# Designing a minibinder for a Schlesneria HPr protein

The target is an HPr family phosphocarrier protein from Schlesneria.

Target sequence: MSEPTVHRRKVTVVNEQGLHFRPCQLIALAVQQHQSSMIITRGSTRADAKSLLELLALAAEQGTDLELEASGPDAVDVLSEVSELFSRGFQTPNQSH

Starting binder: SPGAKAFIELFLDSLEYPVPPDAVEKARRVVREMSEERAEALEAELLEYYEEFKRTGGKGDPLFAGLSEEELERLERRMDEVYEEYRRSR

Predicted structure:
């Protein structure tokens, strides 16, 4: 059986409030818009990035390093999109959805 | 406040249906260990989230992606029950 290629990237929580409710919504929405899966890990704690509650349970505060693991047909795209959310501190000044 | 954490735990329990039970239990641990200041902030976010859910019926929300209309109605009833208990306790 062929194995999926797993793409990995390290991100840091830069926003002052950390992964509070709204950042977790933004992550989950982004991943759910793609065909790939993503796991976000803080140390030994893993979260399915399509699950808002699992993301919230990471309890990631400002300064926390996380690892993104994506696999699937658009894994590179979703990895880039979520990485950008982290790099912007989840700021969305002109987005409307 | 002790009331904020109690509400958060009840609200997270109301979401049990759409997510695996181990995710709910992990979230409960986080709530028990958070500061009172963070708990009050999360309480406010969850109340705002509930109000948005009532306005939209859960449409377009990543938490509810993939739920049938019947599943959304059951979830709404569970959230309504938690909210009504919250209102009575305040």
């Amino acid at each position: 059986m062929s194995e999926p290629t797993v793409h990995r990237r390290k991100v840091t929580v830069v926003n002052e409030q950390g992964l509070h409710f709204r950042p977790c919504q933004l992550i989950a929405l982004a991943v759910q818009q793609h065909q790939s899966s993503m796991i976000i890990t803080r140390g030994s704690t893993r979260a399915d990035a399509k699950s808002l509650l699992e993301l919230l349970a990471l309890a990631a505060e400002q300064g926390t390093d996380l690892e993104l693991e994506a696999s699937g047909p658009d894994a590179v795209d979703v990895l880039s999109e979520v990485s950008e959310l982290f790099s912007r501190g989840f700021q969305t000044p002109n987005q409307s959805h | 406040s002790p009331g904020a954490k109690a509400f958060i735990e009840l609200f997270l329990d109301s979401l049990e249906y759409p997510v695996p039970p181990d995710a709910v239990e992990k979230a409960r641990r986080v709530v028990r260990e958070m500061s009172e200041e963070r708990a009050e902030a999360l309480e406010a976010e969850l109340l705002e989230y509930y109000e948005e859910f009532k306005r939209t019926g859960g449409k377009g929300d990543p938490l509810f992606a993939g739920l049938s209309e019947e599943e959304l109605e059951r979830l709404e009833r569970r959230m309504d029950e938690v909210y009504e208990e919250y209102r009575r306790s305040r």

All structures and binding effects described here are computed predictions, not laboratory measurements.

## The binder's loop and helix 3

Round 1. What does L63F, in the loop after the binder's helix 3, do to the starting design?

Prediction: Binding is essentially unchanged, so the starting design remains the incumbent. L63 rests against target L52, whereas the larger phenylalanine lies against target Q25 in a shifted pose. Binder Y49 gains a hydrogen bond to that glutamine, but binder P62 leaves target A28 and L29, and binder A23 leaves target E54. Gains and losses appear to cancel.

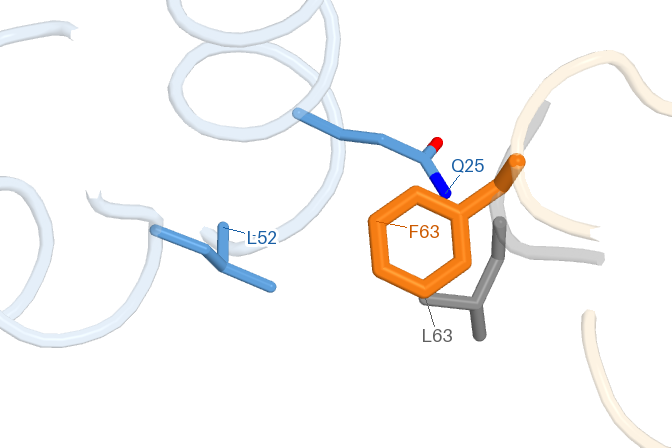
L63F with target Q25 and L52, showing the old side chain in gray, the new one in orange and target residues in blue. Only one of the repeated predictions is pictured each time, with dashes for its possible hydrogen bonds; the description keeps to bonds found in a majority of the models.

Round 2. How does Y49L, in helix 3, compare?

Prediction: Binding stays about level, and the incumbent stands. The tyrosine touches target F21 and Q25, while leucine keeps only F21. As the pose shifts, binder A27 meets target L53 and binder L63 leaves target L52. An aliphatic side chain seems an adequate partner for the F21 ring.

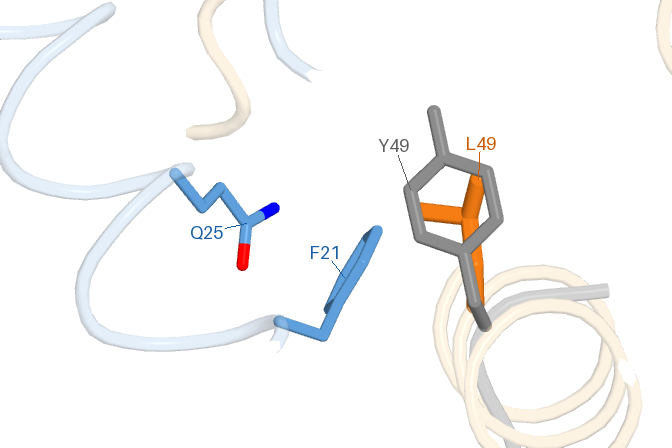
Y49L with target F21 and Q25.

Round 3. What follows from Y49E + L63F?

Prediction: The pair makes no appreciable difference to binding and is not kept. Binder E49 still touches target F21 and trades Q25 for a salt bridge with target R22, while binder F63 again goes to target Q25. The shifted pose adds a salt bridge from binder K26 to target E54, among other contacts, but binder P62 loses its packing on target A28 and its backbone hydrogen bond to Q32. The new charge pairs may merely offset such losses.

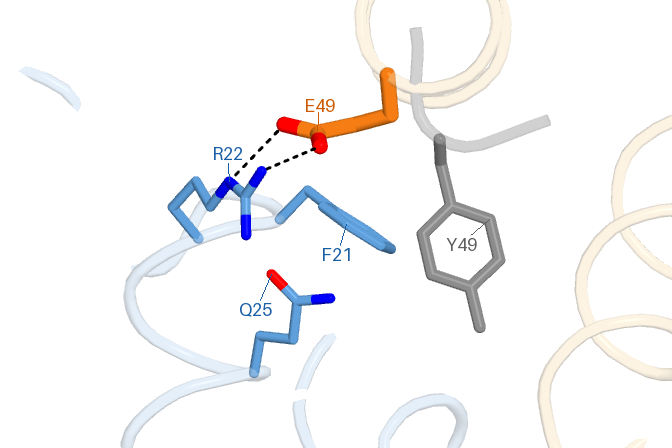
Y49E with target F21, R22 and Q25.

## Helices 2 and 3 of the binder

Round 4. What about S35P + A44R, in the loop before helix 3 and in the helix itself?

Prediction: Binding is much the same, leaving the incumbent in place. Neither position makes lasting contact with the target, before or after. Elsewhere, binder A27 gains target L53, while binder P62 loses target A28 and Q32.

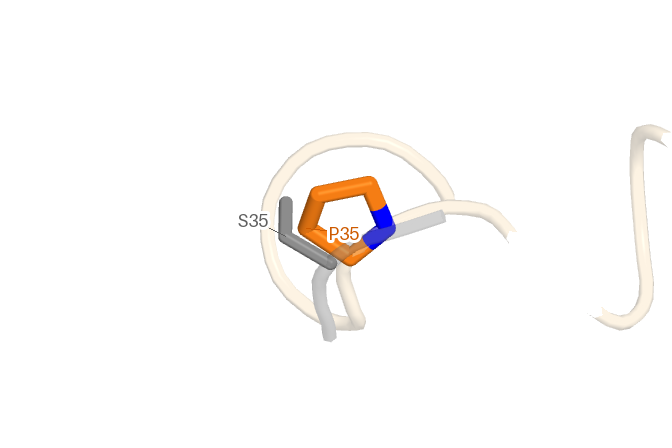
S35P, with no target residue near enough to draw.

Round 5. Does A23K, in helix 2, change anything?

Prediction: The effect on binding is negligible, and the substitution is dropped. Alanine sits against target E54. Lysine could in principle pair with that acid, but in the shifted pose it only grazes it. Nearby opposite charges do not guarantee a salt bridge.

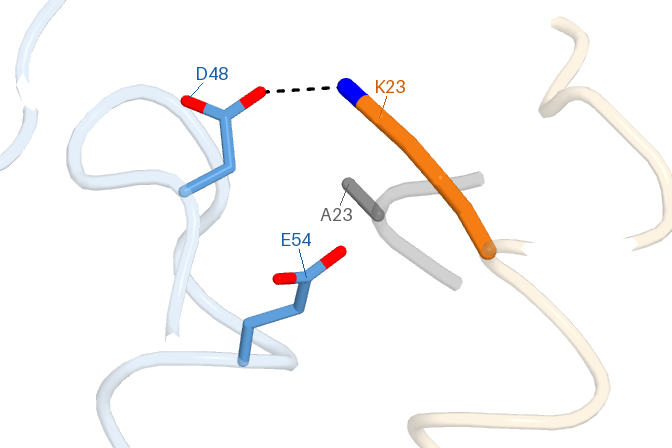
A23K with target D48 and E54.

Round 6. How does the binder respond to V30I + E45L, in helices 2 and 3?

Prediction: Binding is comparable to the incumbent's, and neither substitution is kept. Binder V30 touches target A57 and A59, while isoleucine touches target T45, E54 and A57. Binder E45 lies against target H20 and F21, hydrogen bonding to the histidine and to the F21 backbone. Leucine retains only the packing on H20. The pose shifts, and new contacts from binder K26 and A27 to target E54 and L53 may compensate.

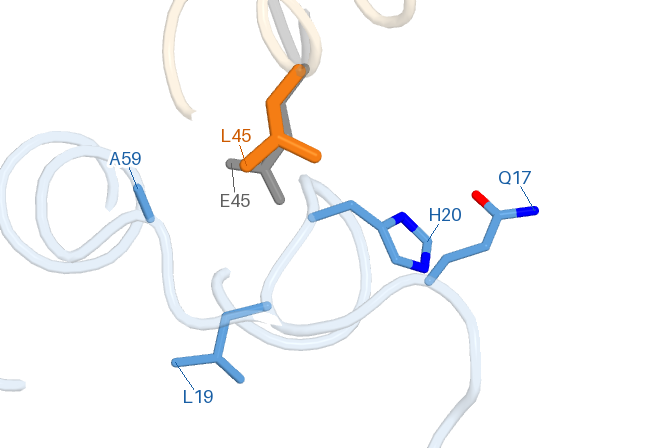
E45L with target Q17, L19, H20 and A59.

Round 7. What comes of R38Q + Y49E in helix 3, together with E71Q in helix 4?

Prediction: The combination is predicted to impair binding and is rejected. In the incumbent, binder R38 only brushes target Q17, E71 has no regular partner, and Y49 covers target F21 and Q25. The variant has no reliable pose. Placing a charge beside F21 is a plausible cause, but round 3 tolerates Y49E, and nothing here separates the substitutions.

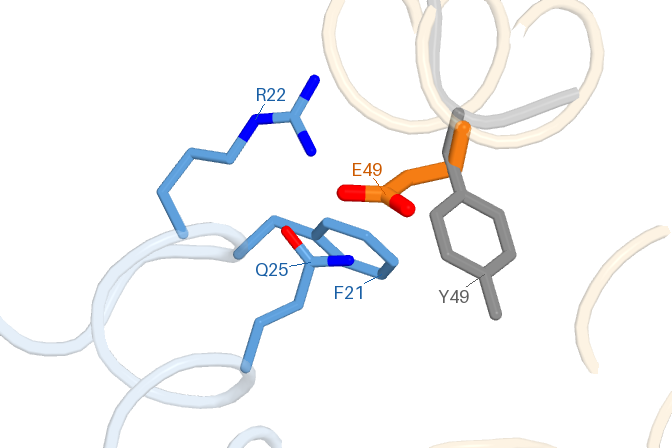
Y49E with target F21, R22 and Q25.

## Binder position 45 and target H20

Round 8. What does E45R do on its own?

Prediction: Arginine is predicted to impair binding, so the incumbent stays. No dependable pose emerges. Arginine cannot accept hydrogen bonds as the glutamate does at target H20 and the F21 backbone, and it would bring positive charge near target R22. Either could contribute.

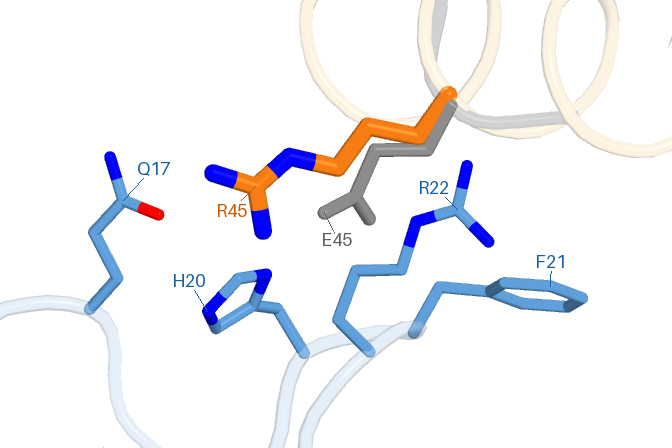
E45R with target Q17, H20, F21 and R22.

Round 9. How does the neutral amide of E45N fare?

Prediction: This substitution is predicted to impair binding and is set aside. The binder's placement becomes uncertain. Asparagine can accept hydrogen bonds, but it is uncharged and shorter than glutamate, so it may not reach target H20 and the F21 backbone together.

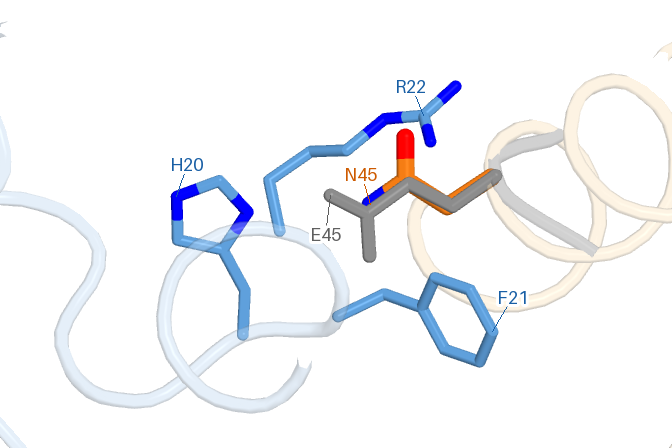
E45N with target H20, F21 and R22.

Round 10. What happens with L15R + E45M, which also involves helix 1?

Prediction: Together they are predicted to impair binding, and the incumbent holds. No convincing complex forms. Arginine puts a charge where binder L15 meets the nonpolar target L53, and methionine gives up the glutamate's hydrogen bonds. Since round 6 tolerates losing those bonds, their loss may not be the whole explanation.

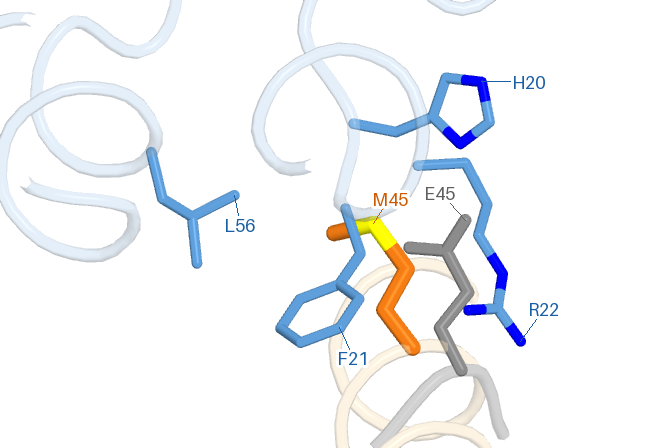
E45M with target H20, F21, R22 and L56.

Round 11. What about L15V + E45T at the same positions?

Prediction: The pair is predicted to impair binding and is discarded. Again the pose is unresolved. Valine may fall short of target L53, threonine may fall short of target H20, and both branched residues suit helices less well than those they replace. Their separate effects are unknown.

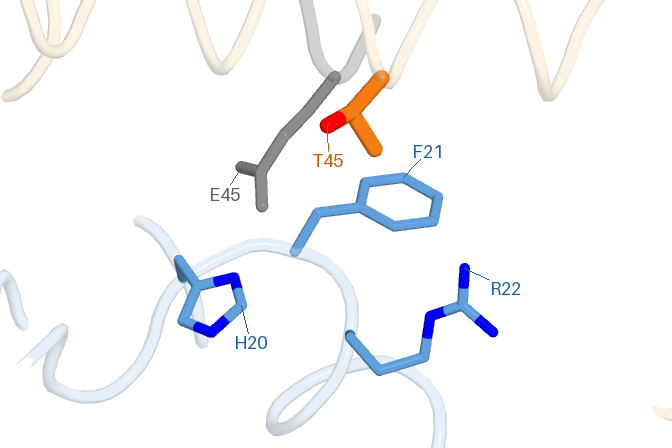
E45T with target H20, F21 and R22.

Round 12. How does E45Q, which preserves the side chain's length, compare?

Prediction: Glutamine is predicted to impair binding, so the glutamate remains. The variant lacks a trustworthy pose despite its nearly identical shape. This suggests that, in the starting arrangement, the carboxylate itself matters at target H20 and the F21 backbone.

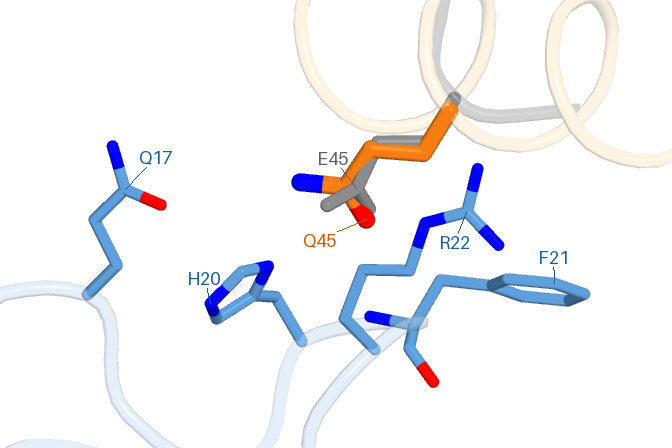
E45Q with target Q17, H20, F21 and R22.

Round 13. What results from E45S + Y49L + D61N, spanning helix 3 and the following loop?

Prediction: The trio is predicted to improve binding and becomes the incumbent. Binder S45 only skims target H20, F21 and L56, and L49 keeps F21 while releasing Q25. Binder position 61 moves from a faint contact with target Q25 to faint ones with F21 and L52.

The pose shifts, bringing binder E48 against target F21 and binder K26 into a salt bridge with target E54. Binder L46, P62 and L63 each lose a contact, and binder R38 comes close to the like-charged target R42. A small residue at 45 may permit this arrangement, but no substitution can be credited individually, and Y49L alone is neutral in round 2.

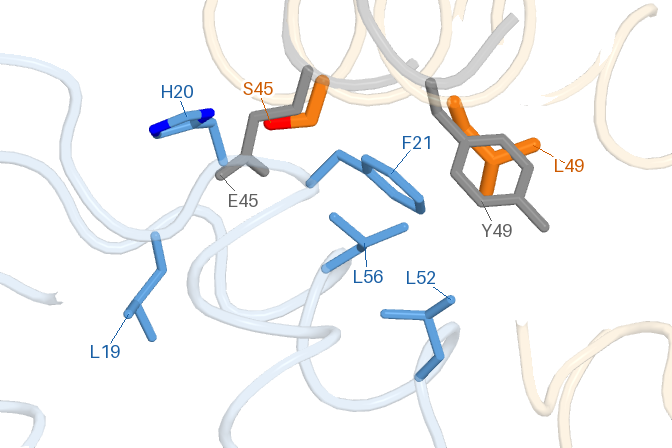
E45S + Y49L with target L19, H20, F21, L52 and L56.

## Helix 3 and its flanking loops

Round 14. What is the effect of E52D, in helix 3?

Prediction: Aspartate is predicted to improve binding greatly, and this design takes over as the incumbent. Both acids lie against target F21, but only the shorter one forms a salt bridge with target R22. Removing one methylene apparently positions the charge better without sacrificing the packing.

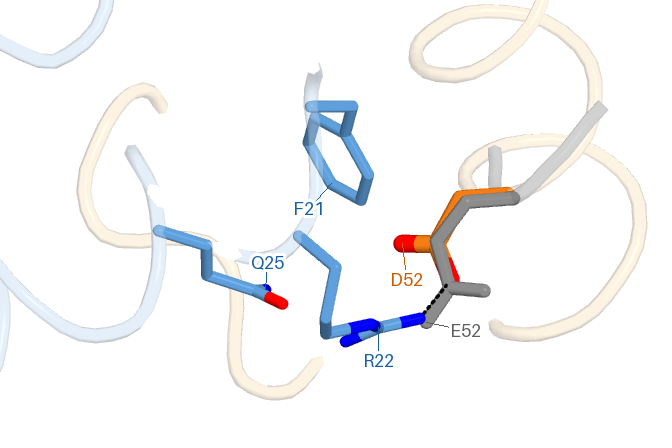
E52D with target F21, R22 and Q25.

Round 15. How does L49E fare in this setting?

Prediction: It is predicted to impair binding severely, and leucine is retained. L49 lies against target F21, whereas the glutamate variant has no reliable pose. A carboxylate is probably costly beside that ring and between binder E48 and D52. The tolerance seen in round 3 belongs to a different sequence and pose.

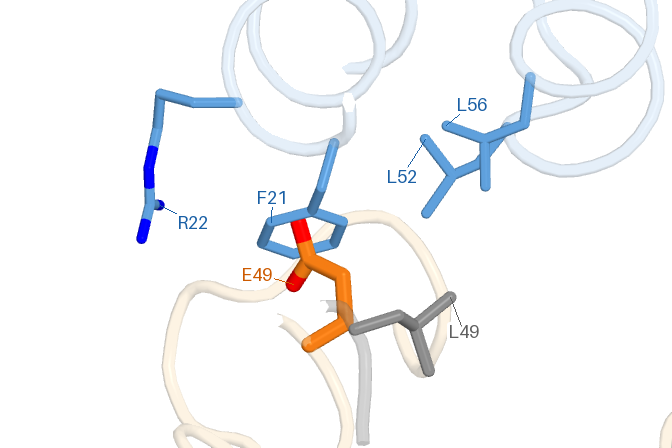
L49E with target F21, R22, L52 and L56.

Round 16. What does S35P + A44R do to the present incumbent?

Prediction: This time the pair is predicted to improve binding, and both substitutions are carried forward. Neither residue settles against the target, but binder S45 now packs against target H20. An indirect effect on helix 3 is possible, though the contacts do not explain the contrast with round 4.

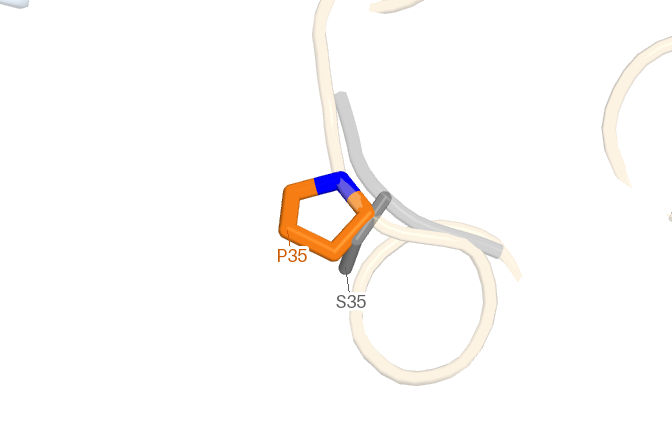
S35P, with no target residue within drawing range.

Round 17. What happens when L63F is made in this incumbent?

Prediction: Phenylalanine is predicted to impair binding sharply and is not adopted. Binder L63 lightly touches target L52 and L53. The ring packs against L52, but the backbone hydrogen bond from binder G60 to target Q25 disappears. As in round 1, the added bulk seems to disturb neighboring loop contacts, here without enough compensation.

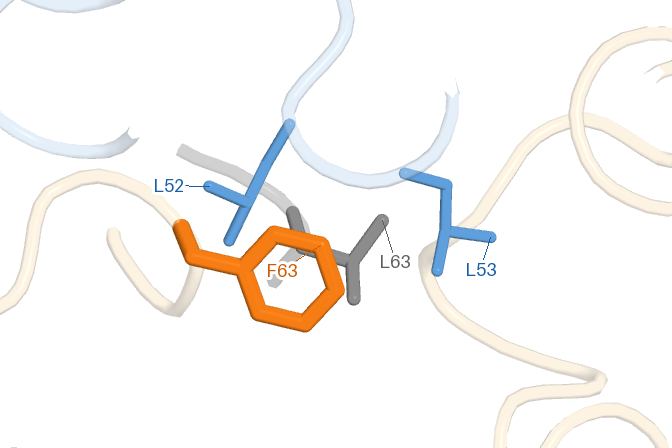
L63F with target L52 and L53.

Round 18. What follows from R38Q + L42V, both in helix 3?

Prediction: The pair is predicted to improve binding and enters the incumbent. Binder R38 touches target A59 and R42, placing positive charges close together. Glutamine keeps A59 and removes that pairing. Binder L42 packs against target L56 and A57, while valine only skims these and A59. Relief of repulsion is a reasonable explanation, although neither substitution is tested alone.

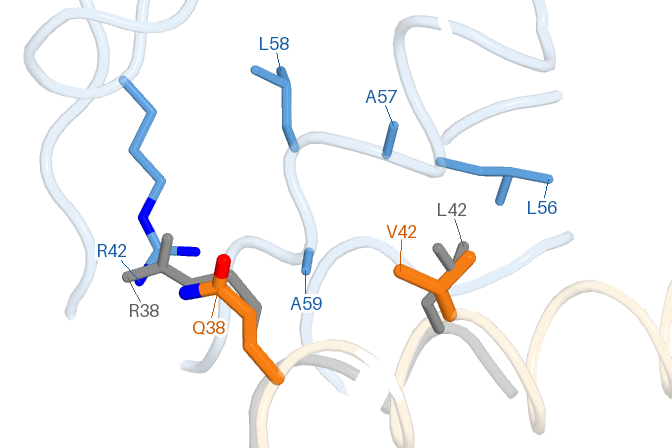
R38Q + L42V with target R42, L56, A57, L58 and A59.

## The assembled interface

The best design overall carries S35P + R38Q + L42V + A44R + E45S + Y49L + E52D + D61N. It is predicted to bind far better than the starting design, with a confidently modelled interface.

Final binder: SPGAKAFIELFLDSLEYPVPPDAVEKARRVVREMPEEQAEAVERSLLELYEDFKRTGGKGNPLFAGLSEEELERLERRMDEVYEEYRRSR

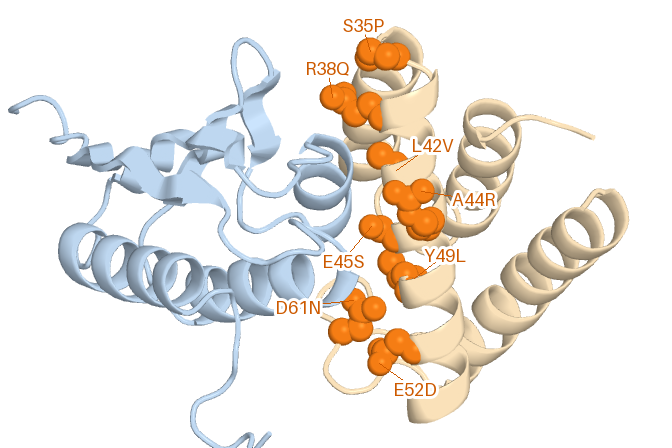
The final complex, with the target in pale blue, the binder in pale orange and side chains that differ from the start as orange spheres.

## What this target wants

The predictions favor surrounding target F21, here with binder E48, L49, D52 and N61. Leucine suits position 49, and aspartate is preferred to glutamate at 52, although its salt bridge to target R22 is not an established contact in the final model. They also favor an acid that hydrogen bonds to target H20 and the F21 backbone. Binder E45 does this initially, and E48 does it in the final design, with a small serine at 45 resting against H20.

Nonpolar contacts carry much of the remaining modelled interface. Binder L12, L15, A27 and L63 gather around target L53, binder V30 meets target T45 and A57, and binder P62 lies against target A28 and L29. Binder K26 contacts target E54, Q38 contacts target A59, and the G60 backbone hydrogen bonds to target Q25.

In this arrangement, the predictions argue against glutamate at binder position 49, phenylalanine at 63 and, more tentatively, positive charge facing target R42. They also favor judging each substitution in its current setting, since one that is neutral in an early design can be predicted to improve or impair binding in a later one.